Client: Which surface of CheD, the probable chemoreceptor glutamine deamidase from Methanonatronarchaeia, does this minibinder cover?

Target: MKIYSDRDDIGKDKEEINVGIGEYHISKNGKTLKTNGLGSCVGIAIYDTEKNNAGLLHAMLPSFEDSKDENTGKYVDTGIEELVGKLKEEGSEHRNLEAKVVGGSNMFDFSGENGTIGERNIKAAREKLQELNIPLIKEDTGGDYGRSIKLNPGSWDIEIKSVKKGVREI

Starting binder: QDIYEKLNKDLTKEELKDLMKSYISDPKKRKIIDENVEKIHEMAQKAKSKEAKLATLVDFFLEVKYN

A model of the two together, with the target as the first chain:
Amino acid sequence: MKIYSDRDDIGKDKEEINVGIGEYHISKNGKTLKTNGLGSCVGIAIYDTEKNNAGLLHAMLPSFEDSKDENTGKYVDTGIEELVGKLKEEGSEHRNLEAKVVGGSNMFDFSGENGTIGERNIKAAREKLQELNIPLIKEDTGGDYGRSIKLNPGSWDIEIKSVKKGVREI
Amino acid sequence: QDIYEKLNKDLTKEELKDLMKSYISDPKKRKIIDENVEKIHEMAQKAKSKEAKLATLVDFFLEVKYN
């Protein structure tokens, strides 16, 4: 027999942090980080399992363009740099950081030789994480469908929801 | 978050076209918008979730503007 508590069920939905497109946010208190609408954009999770700190970035474009755009979270390269910096400001140690990457799909093929925006985002994420010596533990990238994700502190699983593939974890 | 919030609204075909053109001035890219926006809007309206709808619209915008 299962015992229900109405207070527990209702209150727990308020403990999620939503990460918008071109944003990044950090969780230090066990709150879930979530983001929706990953098509060609990539969700990049970076976390410190020893300190129980995590961050999630929703980046749109692979590389920061010169001087005109004040929103550096739109870009994979600067977004990762800033997220790592903020985690370290909050007490994370660089050597403990791990990453997971989700997204970078292509629903439209407007390019043939240079790759799609999604492919470029995936490549940029891999390259920046390698540059920073942060292990990329898992990825769920590519395809032709949208994804939404939740990063669960403690287990560090990413729950991935998509219409085409259902629900899965990495 | 200049474009994301606006794309997440329930836009008509004409509103989507006008919104995209407000961020894209290149005549060749504007022609691509004109030629595809109705089909993309219909694809987005048939999406099975709010997240898939948004991803479709964001993907189209990014591919036109930055590719």
């Amino acid at each position: 027999m299962k015992i229900y508590s109405d207070r527990d069920d209702i209150g727990k939905d308020k403990e999620e942090i939503n990460v918008g497109i071109g944003e990044y946010h950090i969780s230090k208190n066990g709150k879930t980080l979530k983001t929706n609408g990953l098509g060609s954009c990539v969700g990049i999770a970076i976390y410190d399992t020893e300190k129980n700190n995590a961050g999630l970035l929703h980046a749109m474009l692979p590389s920061f363009e010169d001087s005109k755009d004040e929103n550096t979270g739109k870009y994979v390269d600067t977004g990762i740099e800033e997220l790592v910096g903020k985690l370290k400001e909050e007490g994370s140690e660089h050597r403990n950081l791990e990453a997971k990457v989700v997204g970078g799909s292509n629903m439209f093929d407007f390019s043939g030789e240079n790759g799609t925006i999604g492919e470029r985002n995936i490549k940029a994420a891999r390259e920046k994480l390698q540059e920073l010596n942060i292990p990329l533990i898992k990825e769920d990238t590519g395809g032709d469908y949208g994804r939404s994700i939740k990063l669960n502190p403690g287990s560090w699983d990413i729950e991935i929801k998509s219409v085409k593939k259902g629900v899965r974890e990495i | 978050q200049d474009i994301y919030e606006k794309l997440n609204k329930d836009l008509t075909k004409e509103e989507l076209k006008d919104l995209m053109k407000s961020y894209i001035s290149d005549p060749k890219k504007r022609k691509i918008i004109d030629e595809n926006v109705e089909k993309i809007h219909e694809m987005a309206q048939k999406a099975k979730s709010k997240e898939a709808k948004l991803a479709t619209l964001v993907d189209f915008f990014l591919e036109v503007k930055y590719n």

Consultant: Mostly loops, including the target's Asn36 to Cys41, Met60, Leu61 and much of Ser105 to Thr116, along with the helical Ile117 and Arg120. The binder meets them mainly through its fourth helix. All structures and binding outcomes here are predictions, with no experimental measurements behind them.

Client: In that helix, Asp59 hydrogen-bonds to target Ser40, Leu62 rests on target Met60, and Glu63 bonds to the target's Ile117 backbone. What does D59E+L62F+E63D do to complex formation?

Consultant: Complex formation is predicted to be disfavoured, so the start remains the running best. The variant has no reliable placement. Changing the reach of both acids may misalign their hydrogen bonds, though the bulkier Phe62 could also matter.

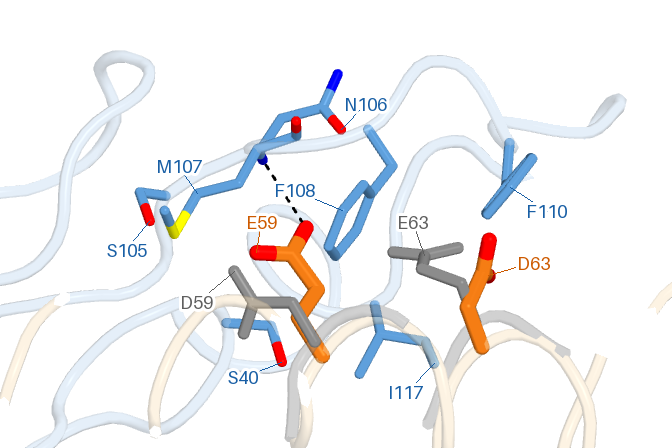
D59E and E63D near target Ser40, Phe108 and Ile117, with old side chains gray, new ones orange and target residues blue. Throughout, dashed lines are the polar contacts of just the one model drawn; the text goes by what most predictions agree on, which may be fewer bonds.

Client: Binder Glu51 contacts target Asn36, Thr56 grazes target Met107 and Phe108, and Tyr66 lies against target Leu61. How would you characterise E51H+T56W+Y66T?

Consultant: Impaired binding is predicted, and the variant is dropped. Its position is uncertain; tryptophan may crowd the loop, or threonine may leave target Leu61 uncovered.

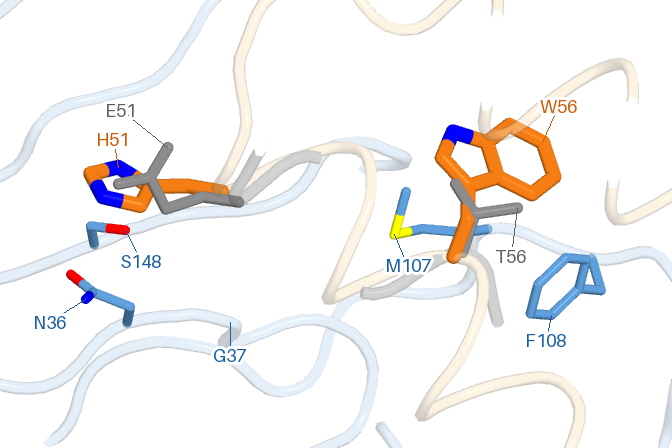
E51H and T56W near target Asn36, Met107 and Phe108.

Client: Binder Glu63 touches target Ile117 as well as bonding to its backbone. In which direction does E63F push binding?

Consultant: Downward, in the prediction, so Glu63 stays. No dependable complex emerges. Phenylalanine is bulky and cannot hydrogen-bond through its side chain, which probably suits this stretch of backbone poorly.

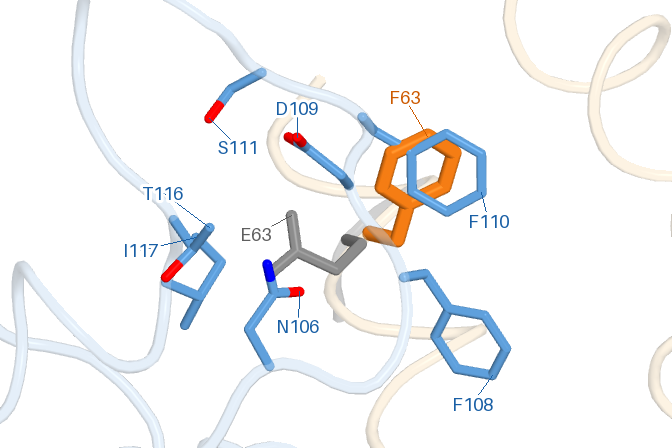
E63F, laid onto the earlier design's pose, near target Phe108, Phe110 and Ile117.

Client: Binder Asn8, in the first helix, has no lasting target contact, while Glu63 holds target Ile117. What does N8G+E63Q do to complex formation?

Consultant: It is predicted to be strongly favoured, making this the running best. Gln63 bonds to the target's Ser40 and Phe108 backbone, and binder Glu51 gains bonds to target Asn18 and Asn36. Unlike a carboxylate, an amide can donate hydrogen bonds to backbone carbonyls. That is a plausible explanation, since Gly8 stays off the interface, but neither substitution is isolated.

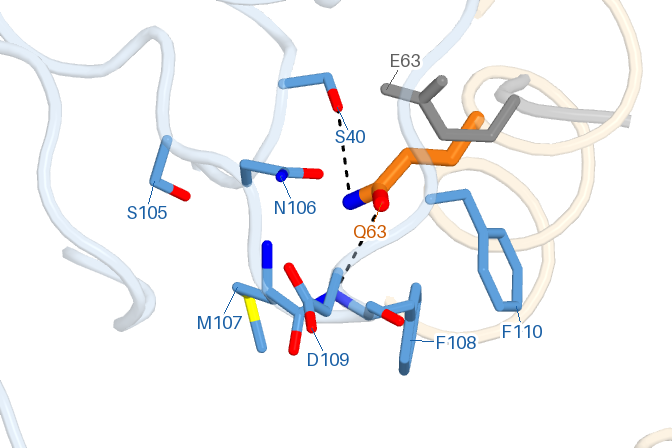
E63Q near target Ser40, Asn106 and Phe108.

Client: Binder Val58 meets target Ile21, Phe60 meets target Phe108 and Phe110, and the terminal Asn67 bonds to the target's Phe110 and Ile117 backbone. Characterise V58T+F60H+N67P.

Consultant: Severely impaired binding is predicted, so it is discarded. Thr58 only brushes target Ile21, His60 keeps both aromatic neighbours, and Pro67 makes just a backbone bond to target Arg120. Losing the terminal amide and making hydrophobic contacts more polar probably both cost something.

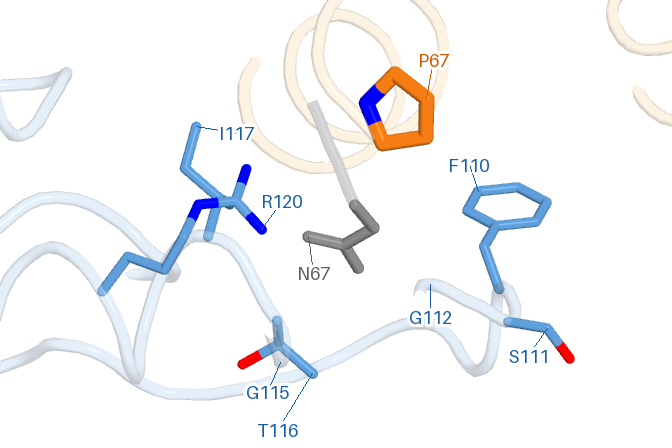
N67P near target Phe110, Ile117 and Arg120.

Client: Binder Leu54 leans on target Ile21, and Ala55 on target Gly37. Which way does L54D+A55L push binding?

Consultant: Nowhere much; predicted binding stays put, as does the running best. Asp54 lets go of the target, while Leu55 adds target Met107. Either these changes offset each other or neither matters greatly.

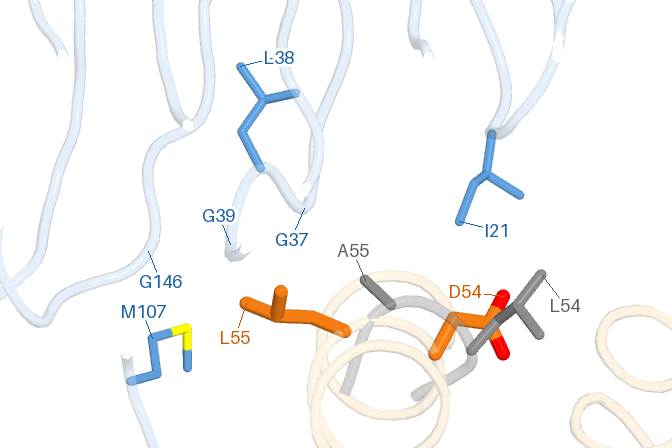
A55L and L54D near target Ile21, Gly37 and Met107.

Client: In the binder's third helix, Asn36 skims target Phe110 and Ile40 touches target Phe108; in the fourth, Leu54 touches target Ile21. What does N36A+I40K+L54V do to complex formation?

Consultant: It is predicted to be essentially unaffected, and nothing is carried forward. Ala36 loses contact and Val54 hardly reaches target Ile21. Lys40 still meets target Phe108, perhaps through its hydrocarbon stem. These positions seem tolerant.

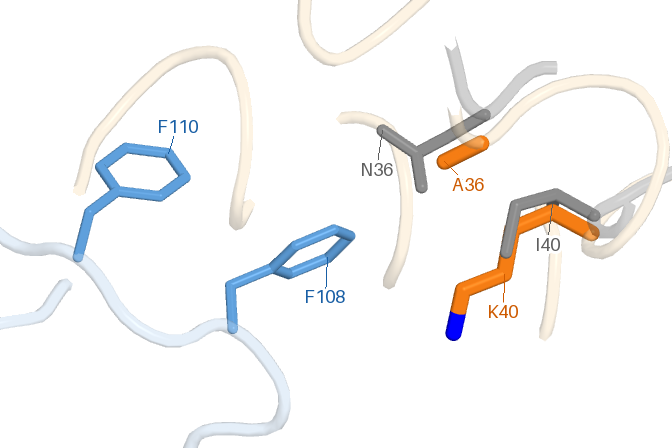
I40K and N36A near target Phe108 and Phe110.

Client: Binder Val58 covers target Ile21, Leu62 covers target Met60 and Leu61, and Val64 touches target Phe110. Characterise V58R+L62D+V64Y.

Consultant: Greatly impaired binding is expected, and the running best stands. Arg58 adds a bond to the target's Gly37 backbone and Tyr64 retains target Phe110, but Asp62 scarcely reaches target Met60. A short acid facing a hydrophobic patch is a likely culprit, though not the only candidate.

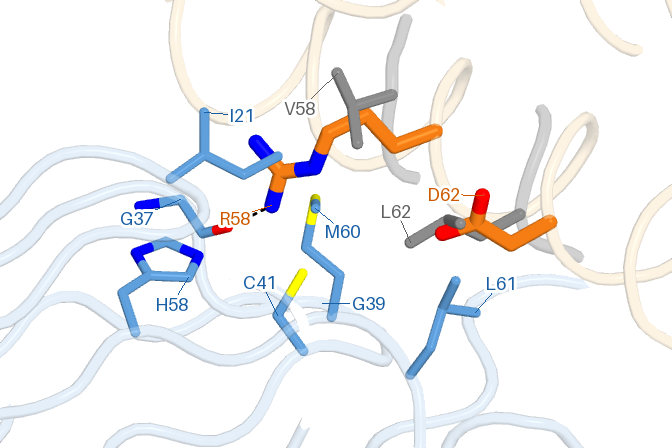
V58R and L62D near target Ile21, Gly37, Met60 and Leu61.

Client: Binder Ala55 sits on target Gly37, Asp59 bonds to target Ser40, and Gln63 bonds to the target's Ser40 and Phe108 backbone. Which way does A55K+D59G+Q63E push binding?

Consultant: Downward, by prediction, so it is set aside. Lys55 spreads over target Gly37 to Gly39 and Met107, but Gly59 makes no hydrogen bonds and Glu63 returns to target Ile117. The added contact apparently cannot replace the bonds lost around target Ser40.

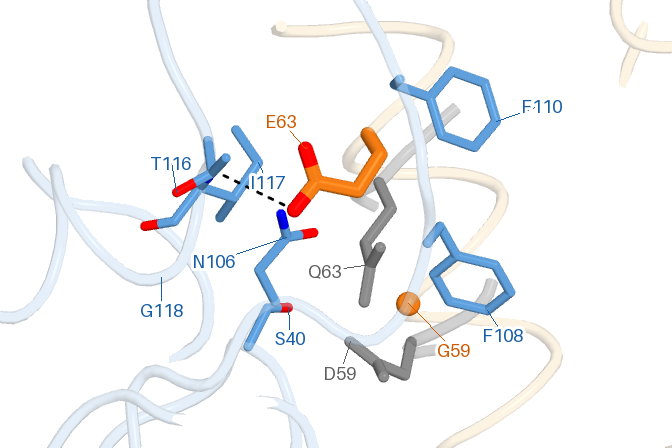
Q63E and D59G near target Ser40, Phe108 and Ile117.

Client: Binder Tyr4 touches target Met60 and Lys74, Glu51 bonds to target Asn18 and Asn36, and Asp59 bonds to target Ser40. What does Y4F+E51R+D59N do to complex formation?

Consultant: It is predicted to be favoured, and this becomes the running best. Phe4 keeps the same neighbours, Arg51 lies against target Asn18, and Asn59 bonds to the target's Gly37 and Ser40 backbone. Binder Gln63 and Asn67 gain bonds to target Met107 and Asn106, respectively. A neutral amide may suit this glycine-rich loop better than an acid, although the substitutions share the credit.

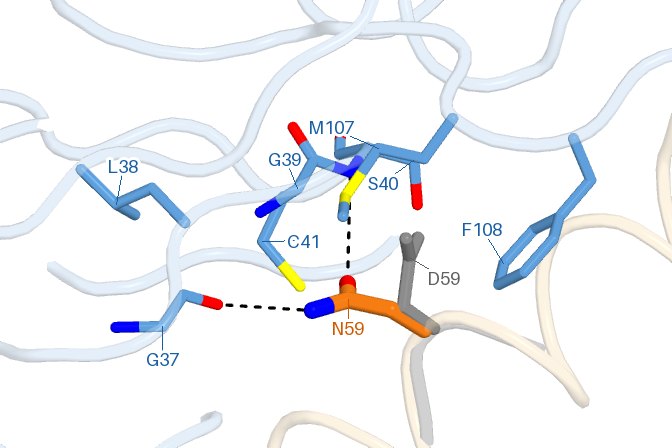
D59N near target Gly37, Gly39 and Ser40.

Client: Binder Phe4 now rests against target Met60 and Lys74. Characterise the reversal, F4Y.

Consultant: Unchanged binding is predicted, so Phe4 stays. Tyrosine makes the same contacts, and its hydroxyl seems immaterial. This suggests the previous gain comes from Arg51, Asn59 or both.

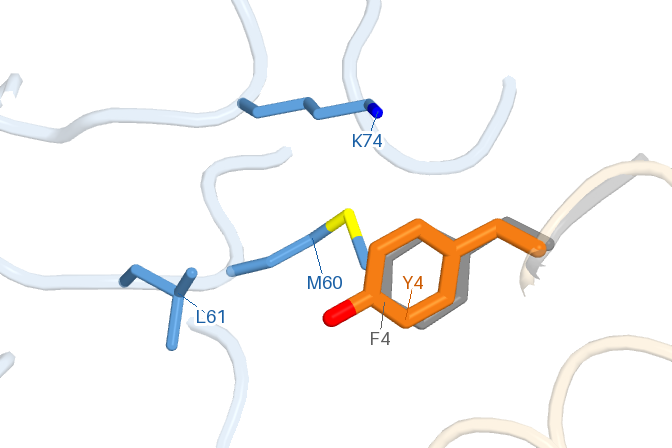
F4Y near target Met60, Leu61 and Lys74.

Client: Binder Tyr66 lies against target Leu61 and Ile117, with its backbone bonded to target Arg120. Which way does Y66R push binding?

Consultant: Sharply downward, in the prediction, so Tyr66 is kept. The variant finds no convincing position. Arginine probably covers that hydrophobic pair less well than a ring, and it brings positive charge near target Arg120.

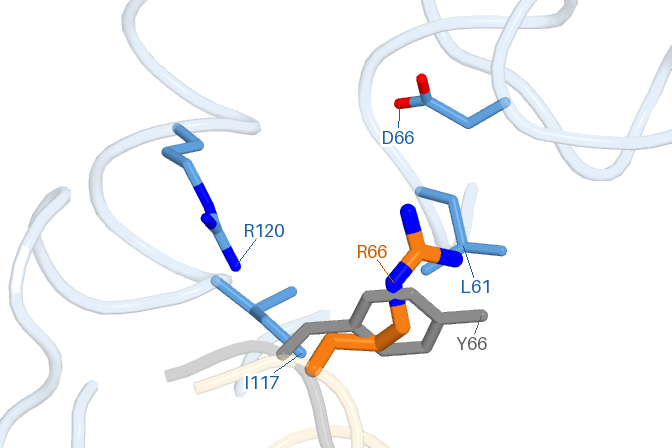
Y66R near target Leu61, Ile117 and Arg120.

Client: Binder Gln63 bonds to the target's Met107 and Phe108 backbone, and Tyr66 spans target Leu61 and Ile117. What does Q63N+Y66F do to complex formation?

Consultant: It is predicted to be strongly disfavoured, and neither substitution is retained. No trustworthy arrangement emerges, despite the conservative chemistry. Asparagine may be too short to reach the backbone, but the missing tyrosine hydroxyl cannot be ruled out.

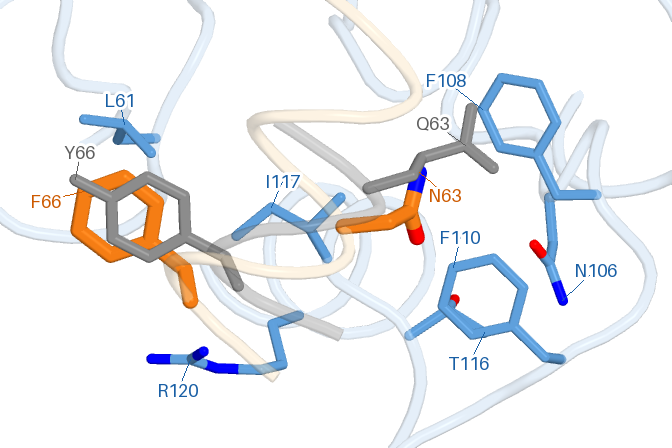
Q63N and Y66F near target Leu61, Phe108 and Ile117.

Client: Binder Leu62 contacts target Met60 and Leu61, while Gln63 nestles among target Asn106, Phe108 and Phe110. Characterise L62A+Q63K.

Consultant: Heavily impaired binding is predicted, leaving the running best in place. The binder cannot be positioned with confidence. Alanine presumably gives up hydrophobic contact, while lysine puts a charge where a neutral amide fits.

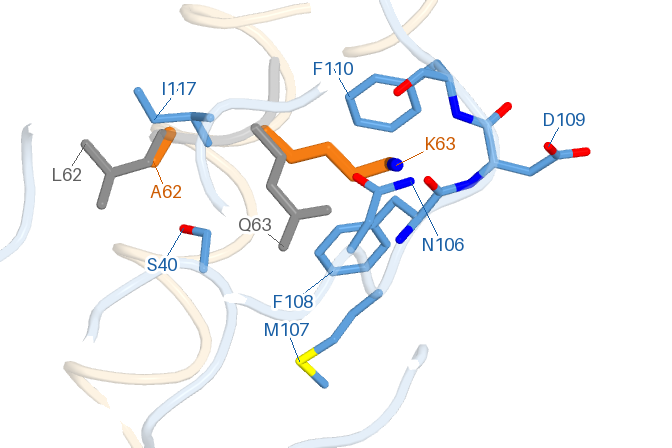
Q63K and L62A, laid onto the earlier design's pose, near target Asn106, Phe108 and Phe110.

Client: Binder Ala52, in the fourth helix, makes no consistent target contact. Which way does A52L push binding?

Consultant: Upward, by prediction, giving a new running best. Leu52 lightly touches target Asn36, Gly37 and Ser148, and binder Arg51 gains a hydrogen bond to target Asn18. Leucine may fill spare room at the rim, though such faint contacts explain the gain only partly.

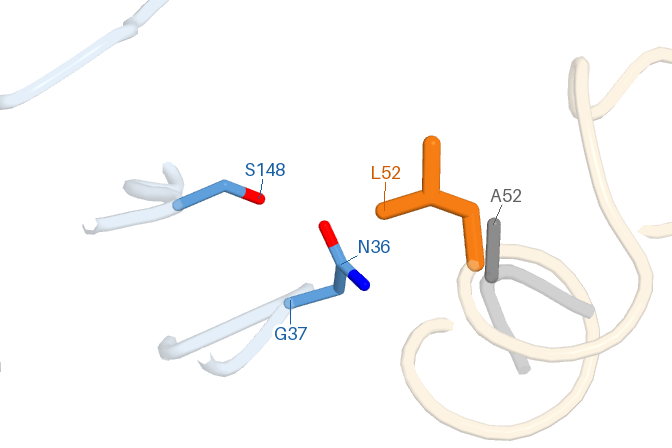
A52L near target Asn36, Gly37 and Ser148.

Client: Binder Leu54 meets target Ile21, Leu62 meets target Met60, and Tyr66 meets target Leu61 and Ile117. What does L54F+L62K+Y66E do to complex formation?

Consultant: It is predicted to be strongly disfavoured, so the variant is dropped. Its placement is unresolved. Since binder position 54 tolerates other substitutions, the new charges facing hydrophobic target residues are the likelier cause.

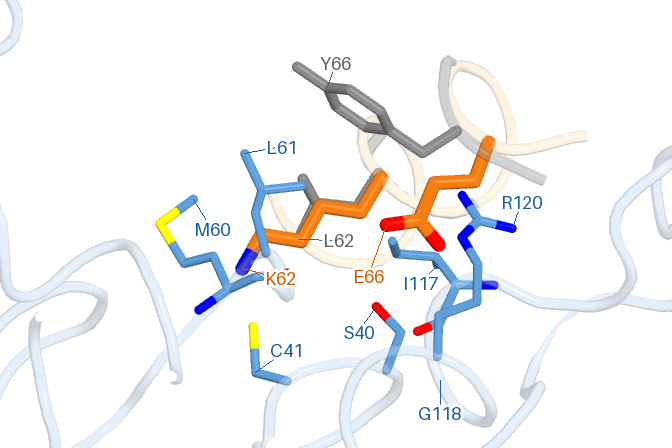
L62K and Y66E, laid onto the earlier design's pose, near target Met60, Leu61 and Ile117.

Client: Binder Ala55 touches target Gly37, Thr56 grazes target Phe108, and Gln63 bonds to the target's Asn106 and its Met107 and Phe108 backbone. Characterise A55Q+T56L+Q63L.

Consultant: Much impaired binding is predicted, and the running best holds. No credible complex forms in the model. Leu63 cannot make glutamine's side-chain bonds, and the larger residues at binder positions 55 and 56 may add crowding.

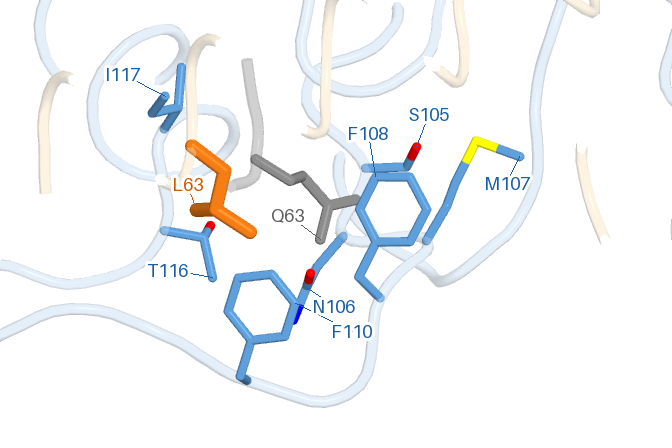
Q63L near target Asn106, Met107 and Phe108.

Client: Binder Ile32, in the third helix, touches target Phe110, and Gln63 bonds along target Asn106 to Phe108. Which way does I32T+Q63I push binding?

Consultant: Downward, according to the prediction, so neither is adopted. Thr32 still touches target Phe110. Ile63 contacts target Phe108 and Phe110 without hydrogen-bonding, and binder Asn59 loses its bond to target Gly37. Hydrophobic contact alone seems a poor replacement for the amide.

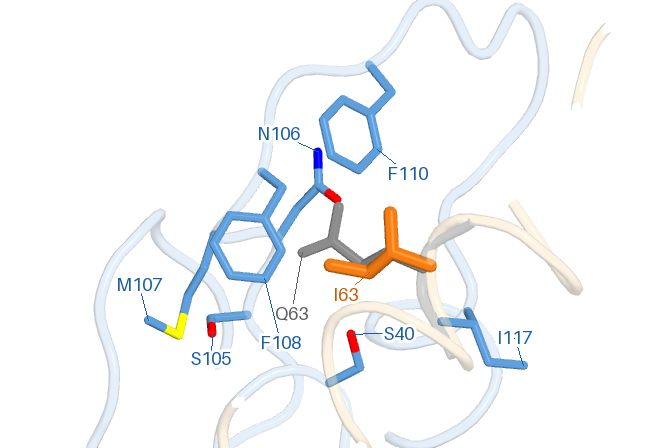
Q63I near target Asn106, Phe108 and Phe110.

Client: Binder Asp2 forms a salt bridge with target Lys74, Arg51 bonds to target Asn18, and Asn67 bonds to the target's Asn106 and its Phe110 and Ile117 backbone. What does D2R+R51Y+N67M do to complex formation?

Consultant: It is predicted to be strongly disfavoured, and the variant is rejected. Tyr51 finds new bonds, including to the target's Val19 and Ile21 backbone. But Arg2 loses the salt bridge, and Met67 touches target Phe110 to Gly112 without hydrogen-bonding. Those losses probably outweigh the additions.

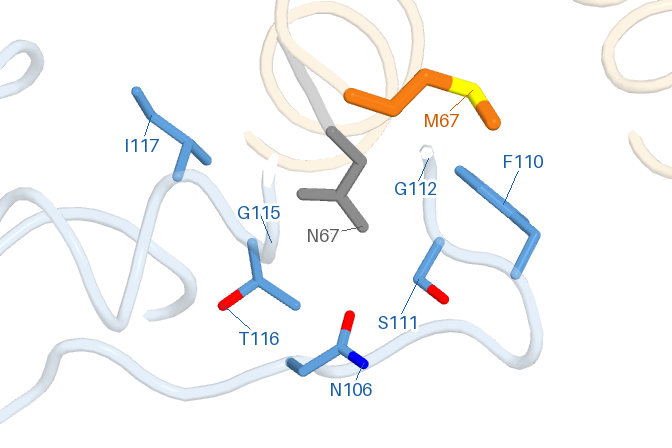
N67M near target Asn106, Phe110 and Ile117.

Client: Which design comes out best overall?

Consultant: The one carrying Y4F+N8G+E51R+A52L+D59N+E63Q. It is predicted to bind far better than the start, with a confidently modelled interface.

Its sequence: QDIFEKLGKDLTKEELKDLMKSYISDPKKRKIIDENVEKIHEMAQKAKSKRLKLATLVNFFLQVKYN

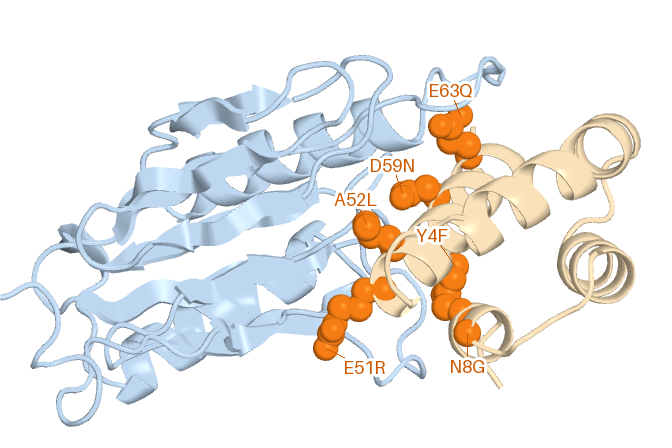
The whole final complex, with the target pale blue, the binder pale orange and side chains that differ from the start as orange spheres.

Client: What does this target want from a binder?

Consultant: The predictions favour neutral amides facing its loop backbones: binder Asn59 at target Gly37 to Ser40, Gln63 at target Asn106 to Phe108, and Asn67 at target Phe110 and Ile117. Every variant replacing Gln63 fares worse, although each also changes something else.

Around those amides, they favour hydrophobic cover: binder Leu62 and Tyr66 over target Met60, Leu61 and Ile117, Phe60 against target Phe108 and Phe110, and Val58 on target Ile21. At the rim, Leu52 helps, Arg51 bonds to target Asn18, and Asp2 pairs with target Lys74. Binder position 4 accepts phenylalanine or tyrosine, and positions 36, 40 and 54 appear forgiving.

The predictions argue against charges at binder positions 62 and 66, and against trading the amides at 63 and 67 for side chains that cannot hydrogen-bond. Most of these preferences are inferred from combined substitutions; the most direct warnings are against phenylalanine at 63 and arginine at 66.